Interviewer: The only tryptophan in BolA-like protein 2 sits on a helix, within the site this antibody Fv is modelled to cover.

The target sequence is: MELSAEYLREKLQRDLEAEHVEVEDTTPNRCASSFRVLVVSAKFEGKPLLQRHRLVNTCLAEELLHIHAFEQKTLTPEQWAREQQK

The starting binder is: VH: QVQLVQSGAEVKKPGASVKVSCKASGYDLTYAVIHWVRQAPGQGLEWMGRIFYKDGDAKYAPRLQDRVTMTRDTSTSTVYMELSSLRSEDTAVYYCARTSKDHTSYWGQGTTVTVSS VL: DVVMTQSPLSLPVTLGQPASISCKSSQSLLSYFGKYRLNWFQQRPGQSPRRLIYEASNRVSGVPDRFSGSGSGTDFTLKISRVEAEDVGVYYCMQDRFSPYTFGQGTRLEIK

Predicted starting complex, target first:
Amino acid sequence: MELSAEYLREKLQRDLEAEHVEVEDTTPNRCASSFRVLVVSAKFEGKPLLQRHRLVNTCLAEELLHIHAFEQKTLTPEQWAREQQK
Amino acid sequence: QVQLVQSGAEVKKPGASVKVSCKASGYDLTYAVIHWVRQAPGQGLEWMGRIFYKDGDAKYAPRLQDRVTMTRDTSTSTVYMELSSLRSEDTAVYYCARTSKDHTSYWGQGTTVTVSS
Amino acid sequence: DVVMTQSPLSLPVTLGQPASISCKSSQSLLSYFGKYRLNWFQQRPGQSPRRLIYEASNRVSGVPDRFSGSGSGTDFTLKISRVEAEDVGVYYCMQDRFSPYTFGQGTRLEIK
Repeated sequence: MELSAEYLREKLQRDLEAEHVEVEDTTPNRCASSFRVLVVSAKFEGKPLLQRHRLVNTCLAEELLHIHAFEQKTLTPEQWAREQQK
Repeated sequence: QVQLVQSGAEVKKPGASVKVSCKASGYDLTYAVIHWVRQAPGQGLEWMGRIFYKDGDAKYAPRLQDRVTMTRDTSTSTVYMELSSLRSEDTAVYYCARTSKDHTSYWGQGTTVTVSS
Repeated sequence: DVVMTQSPLSLPVTLGQPASISCKSSQSLLSYFGKYRLNWFQQRPGQSPRRLIYEASNRVSGVPDRFSGSGSGTDFTLKISRVEAEDVGVYYCMQDRFSPYTFGQGTRLEIK
């Protein structure tokens, strides 16, 4: 009940200086908080997937203590632009 | 149970500033995102911005960002919205609002601000 | 800014009859995860707004099941299957996909 998709979206956008963030609350039956996120940030440029995910996990270190399942998609602005042209 | 209670009505002259308070009770505000929305007489709703209660970080609608400031005081569970350089078109009811995880919205009762010469 | 256009702006309805409100956005509200970032709010006379529908079609807890939302892309609809006296008020659509968040002009529902 404490964490919402709105809170996570805004925090990720601010802390990672993200061009775009989308968060979906995937909590089944509202028992334990679960989310998936899309984060588009220039801070991911030149980084392999594990390092990009680590940046997100570090940003949300406190919040992740209250999240049961967390799935993330981390894109550079160039990767995101290609996704939007499909 | 969950309440957002706003400060009372204000009458201001053009060029002045107004600061509206929004005091929360009945829930944990740690991860709350508080939004401000205004409604001019006979018109619809306009989003003004939001503030993170936890650290006071704020984001504003571009149309207002030069004149609006949002702050919070954790010792009193209160957020504030201040609008400067008031104009007659700023006459409106100002609401604070938050959304819970289950998407229920909680709104203050509204604060009427009247700007007239 | 994403422009949200509602129709009709005034909607007189006979008690017990259905009502339908259209909302069109100037840009697609489809998010990356396949959800529409479209909300419906109700503002009863003299009251603050309250959310009825989120993600185009999901009712907020406590909202009567006579309210339903539908739509896709840029075209969205709020329906009330049987209007009751307590449904009088103004209905707003709102998008939260793009900053700044924007509302439609509102549809005033009245009992005729």

Designer: Every structure and change in binding here is computed, not measured. Numbering is sequential along each chain. HC and LC mark the binder's heavy and light chains, and unmarked residues are the target's.

Interviewer: Would you expect HC tyrosine 31 to phenylalanine, in CDR-H1, to loosen the binder's hold?

Designer: No, it is predicted to tighten it, and this variant becomes the baseline. The ring still rests against Leu3, Tyr7 and Glu63, and now reaches Met1 and His66. Shedding the hydroxyl may help it settle on this partly nonpolar patch.

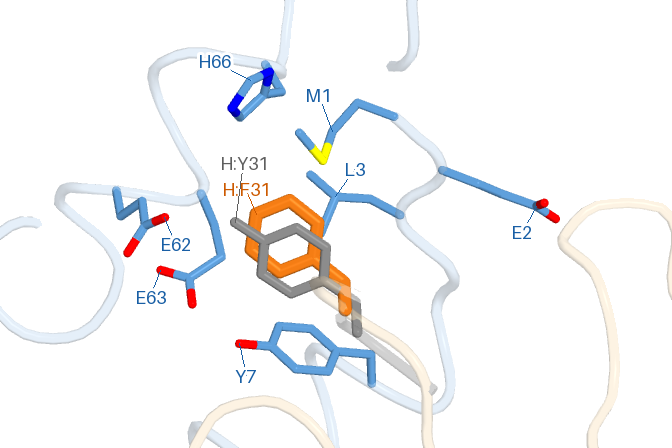
HC tyrosine 31 (gray) to phenylalanine (orange), with target residues in blue, including Met1, Leu3, Tyr7 and His66. Throughout, dashed lines are the polar contacts of just the one model drawn; the text follows the consensus of the predictions, so the two can differ.

Interviewer: What would you expect from combining HC phenylalanine 31 to tyrosine, HC aspartate 55 to asparagine and HC aspartate 102 to asparagine?

Designer: Weaker predicted binding, so the baseline stays. HC Tyr31 hydrogen-bonds to Glu62 but leaves His66, neutral HC Asn55 loses the salt bridge to Arg14, and HC Asn102 drops a faint contact with Glu2. No single mutation can be blamed.

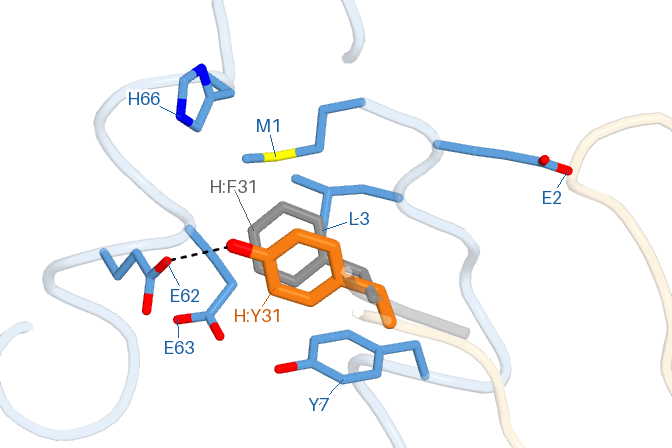
HC phenylalanine 31 to tyrosine, with Tyr7, Glu62, Glu63 and His66.

Interviewer: What follows from HC phenylalanine 31 to tyrosine, HC phenylalanine 52 to leucine and LC tyrosine 36 to asparagine?

Designer: Modelled binding becomes stronger, and all three carry forward. In CDR-H2, HC Leu52 keeps Glu10 but releases Lys11 and Arg14. HC Tyr31 leaves His66, and LC position 36 has no lasting contact either way. Hydrogen bonds appear elsewhere, to Gln13, Glu22 and the Leu3 backbone, so the binder may seat better overall.

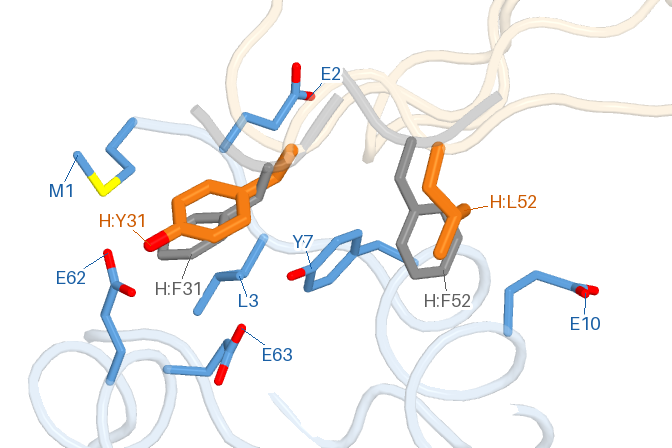
HC phenylalanine 31 to tyrosine and HC phenylalanine 52 to leucine, with Leu3, Tyr7, Glu10 and Glu63.

Interviewer: How does LC arginine 97 to phenylalanine, in CDR-L3, affect affinity?

Designer: Predicted affinity increases, giving a new baseline. The arginine's salt bridge to Glu22 and backbone hydrogen bond to Arg9 give way to a ring lying against His20. Glu22 now hydrogen-bonds to LC Ser31 and the LC Phe33 backbone, which suggests that CDR-L1 fits more closely.

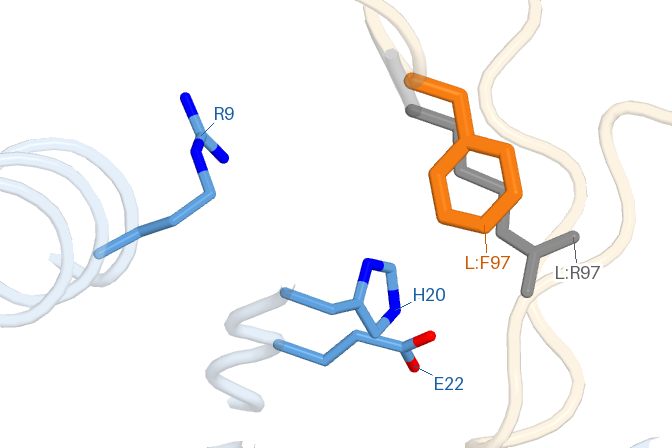
LC arginine 97 to phenylalanine, with Arg9, His20 and Glu22.

Interviewer: How would you characterise the bound state with HC leucine 52 to tryptophan?

Designer: It is greatly destabilised in the prediction, so leucine stays. The indole adds Tyr7, Lys11 and Arg14 to the Glu10 contact, but HC Tyr31 loses Glu63 and HC Lys101 loses the Leu3 backbone. Bulk against this helix may displace the binder, despite touching more of it.

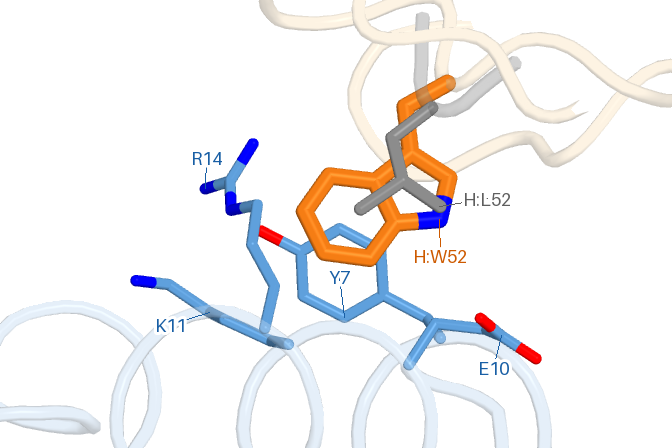
HC leucine 52 to tryptophan, with Tyr7, Glu10, Lys11 and Arg14.

Interviewer: Judge LC tyrosine 32 to isoleucine, in CDR-L1: does binding drop?

Designer: Yes, computed binding drops. Isoleucine keeps Leu38 and Trp80 but trades Lys73 for packing against Glu22, while both neighbours lose their hydrogen bonds to Glu22. The broad ring probably helps position the loop.

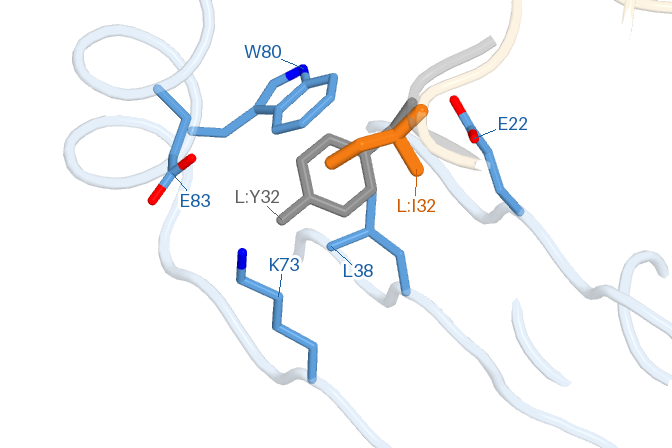
LC tyrosine 32 to isoleucine, with Glu22, Leu38, Lys73 and Trp80.

Interviewer: Would LC tyrosine 101 to glutamate, in CDR-L3, loosen the hold?

Designer: No, the predicted hold is about the same, and a tie leaves the baseline in place. The hydrogen bond to Arg9 goes and the new negative charge sits near Glu6, so the contacts don't explain this tolerance.

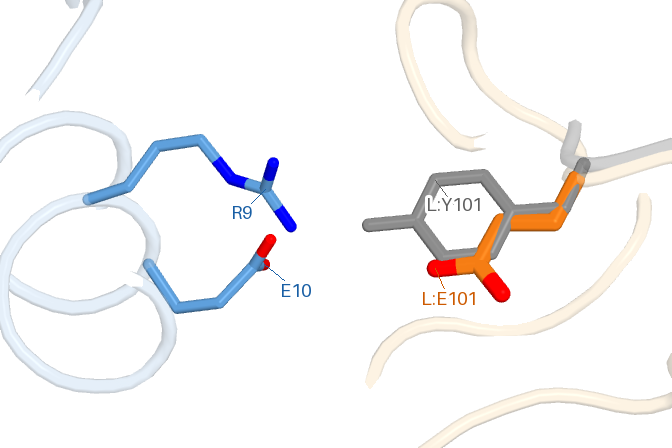
LC tyrosine 101 to glutamate, with Arg9 and Glu10.

Interviewer: What would LC tyrosine 101 to glutamine do, if anything?

Designer: Probably nothing, by the prediction. Glutamine gives up Arg9 and finds no stable partner, implying that this hydrogen bond contributes little.

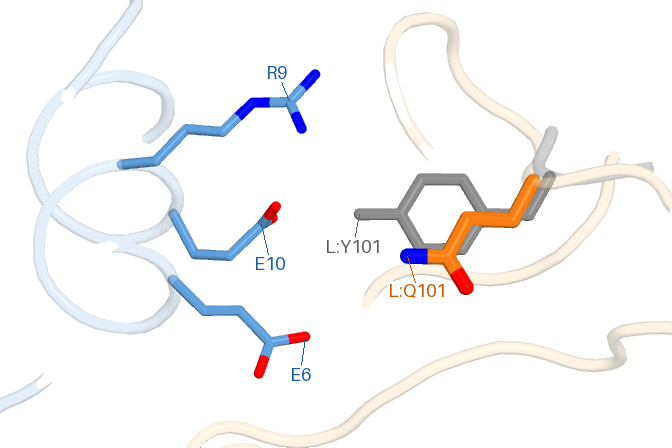
LC tyrosine 101 to glutamine, with Glu6, Arg9 and Glu10.

Interviewer: What consequence does LC tyrosine 101 to tryptophan have?

Designer: Modelled binding is essentially unchanged. The larger ring loses the Arg9 bond and only grazes Glu6. This position seems to accept acidic, polar and aromatic side chains alike.

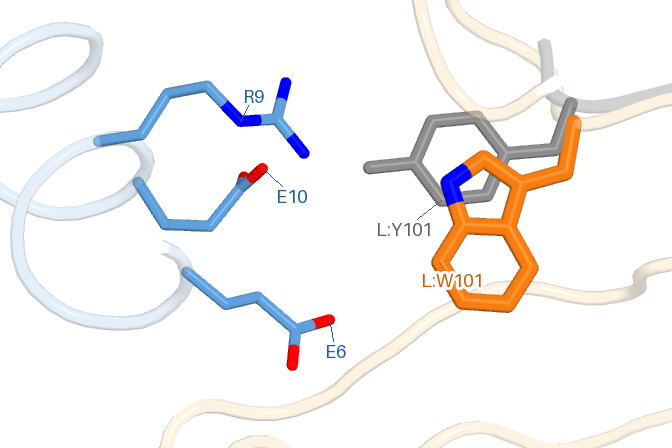
LC tyrosine 101 to tryptophan, with Glu6, Arg9 and Glu10.

Interviewer: Evaluate HC lysine 59 to glutamine, LC lysine 35 to glycine and LC phenylalanine 97 to leucine together.

Designer: Predicted affinity decreases. HC Gln59 loses the Glu10 salt bridge and Gln13 hydrogen bond, and LC Gly35 loses the Glu24 salt bridge. LC Leu97 keeps His20 and adds Glu22 and Arg9. Lost charge pairing is a plausible cause, though the mutations aren't separated.

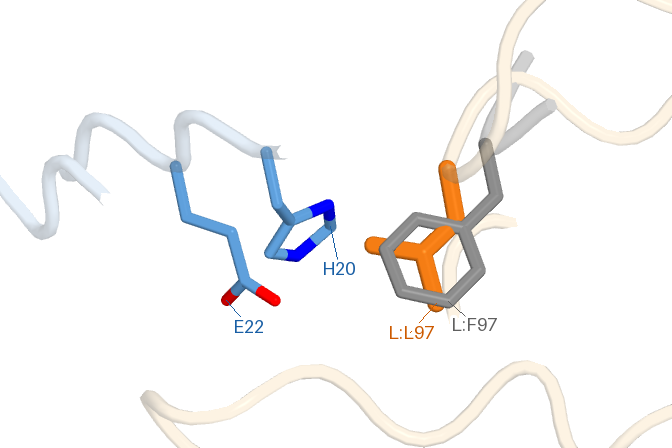
LC phenylalanine 97 to leucine, with His20 and Glu22.

Interviewer: What is the impact of HC serine 100 to glycine, in CDR-H3, on the bound state?

Designer: Its computed stability is about the same. The serine only brushes Glu2, so glycine removes little directly. HC Arg98 also loses its salt bridge to Glu2, perhaps offset by HC Tyr31 now touching that residue.

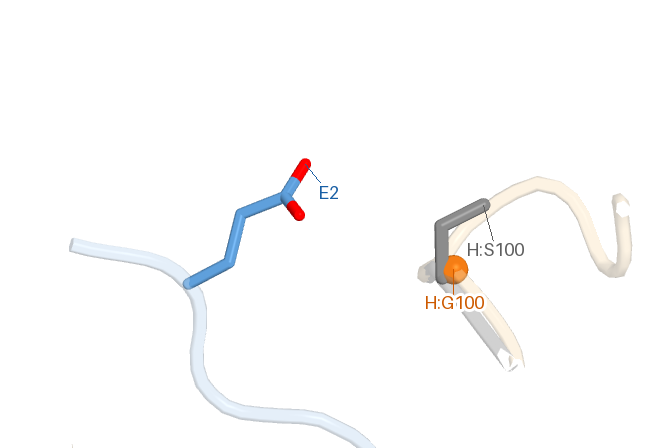
HC serine 100 to glycine, with Glu2.

Interviewer: Does binding drop with HC tyrosine 27 to leucine, in CDR-H1?

Designer: No, it is predicted to hold steady. Leucine abandons both the packing and the hydrogen bond with Glu2. Contacts so near the target's terminus may be worth little.

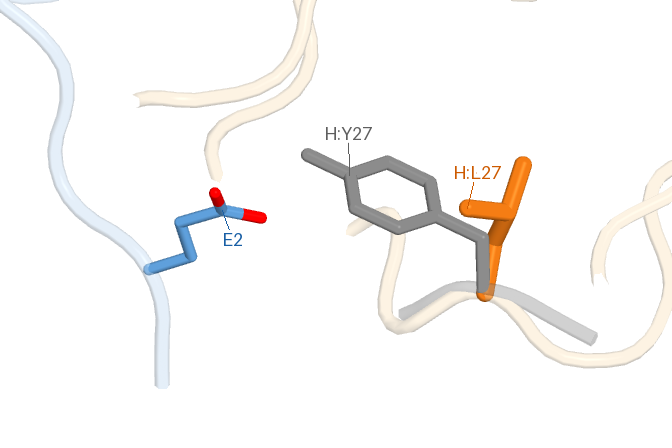
HC tyrosine 27 to leucine, with Glu2.

Interviewer: Would you expect HC leucine 52 to isoleucine to loosen the hold?

Designer: No, the modelled hold is much the same. Isoleucine retains Glu10 and adds Tyr7. With the same size and nonpolar character, it presumably fits about as well.

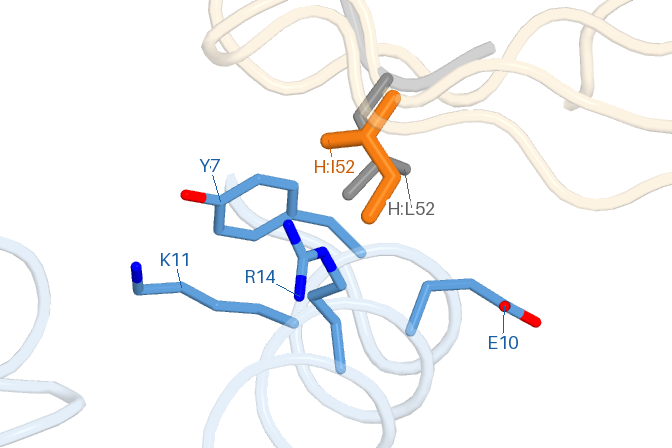
HC leucine 52 to isoleucine, with Tyr7, Glu10, Lys11 and Arg14.

Interviewer: What would you expect from HC leucine 52 to arginine, HC threonine 99 to lysine and LC serine 31 to lysine?

Designer: Far weaker predicted binding. HC Arg52 lies against Tyr7 and Lys11 and bonds to the Glu10 backbone, while the salt bridges from HC Asp55 to Arg14 and HC Lys59 to Glu10 disappear. LC Lys31 touches Glu22 without serine's hydrogen bond, and HC position 99 still only skims Glu6. Crowding at HC position 52 would echo the tryptophan result, but any of the three could contribute.

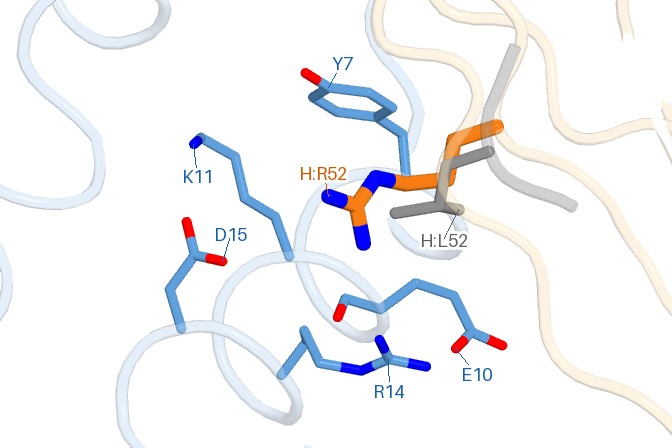
HC leucine 52 to arginine, with Tyr7, Glu10, Lys11 and Arg14.

Interviewer: What follows from HC aspartate 28 to glutamate, HC threonine 99 to histidine and LC phenylalanine 33 to lysine?

Designer: Computed binding becomes weaker. LC Lys33 keeps the backbone hydrogen bond to Glu22 but loses the ring's packing across Glu22, Val23, Glu24, Arg36, Val37 and Leu38. The salt bridge from LC Lys35 to Glu24 goes too. HC Glu28 and HC His99 scarcely reach the target, so the missing ring is the likeliest cause, though it isn't tested alone.

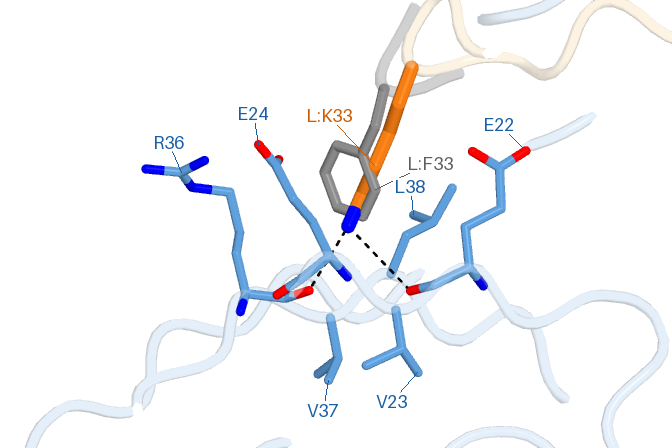
LC phenylalanine 33 to lysine, with Glu22, Glu24, Arg36 and Leu38.

Interviewer: How does HC serine 105 to methionine, in CDR-H3, affect affinity?

Designer: There is no discernible predicted effect. Neither side chain makes lasting contact with the target, which probably explains it.

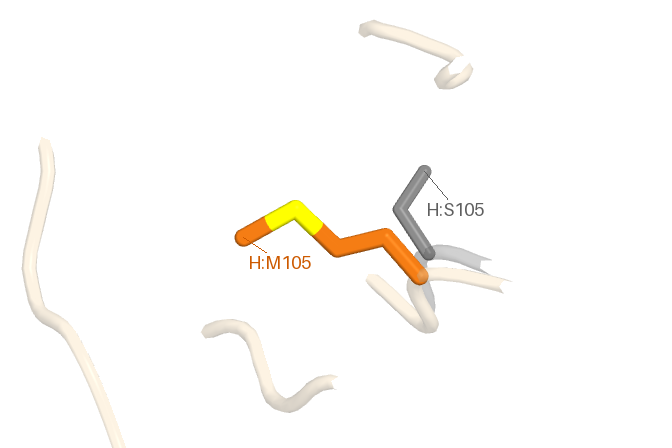
HC serine 105 to methionine, with no target residue close enough to show.

Interviewer: Which design ranks best overall?

Designer: The one carrying HC phenylalanine 52 to leucine, LC tyrosine 36 to asparagine and LC arginine 97 to phenylalanine. It is predicted to bind far better than the start, with a confidently modelled interface.

Its sequence is: VH: QVQLVQSGAEVKKPGASVKVSCKASGYDLTYAVIHWVRQAPGQGLEWMGRILYKDGDAKYAPRLQDRVTMTRDTSTSTVYMELSSLRSEDTAVYYCARTSKDHTSYWGQGTTVTVSS VL: DVVMTQSPLSLPVTLGQPASISCKSSQSLLSYFGKNRLNWFQQRPGQSPRRLIYEASNRVSGVPDRFSGSGSGTDFTLKISRVEAEDVGVYYCMQDFFSPYTFGQGTRLEIK

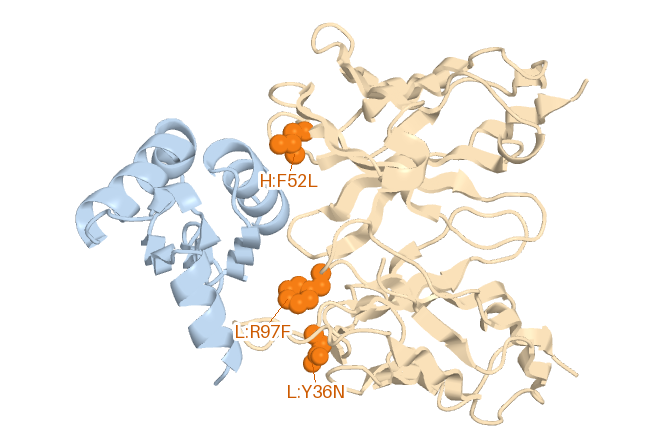
The whole final complex, with the target pale blue, the binder pale orange and side chains that differ from the start as orange spheres.

Interviewer: What does this target want from a binder?

Designer: On the target's strands, the predictions favor aromatic rings: LC Tyr32 by Leu38, Lys73 and the adjoining helix's Trp80, LC Phe97 on His20, and probably LC Phe33 across the sheet. Against the first helix, they favor leucine or isoleucine at HC position 52, and a ring at HC position 31, where phenylalanine beats tyrosine in the starting design.

Combined variants suggest keeping HC Asp55 opposite Arg14, HC Lys59 opposite Glu10, LC Lys35 opposite Glu24 and LC Ser31 bonded to Glu22. HC positions 27, 100 and 105 and LC position 101 tolerate the replacements tried. The predictions argue against bulk at HC position 52, stripping the rings from LC positions 32 and 33, and neutralising those charge pairs.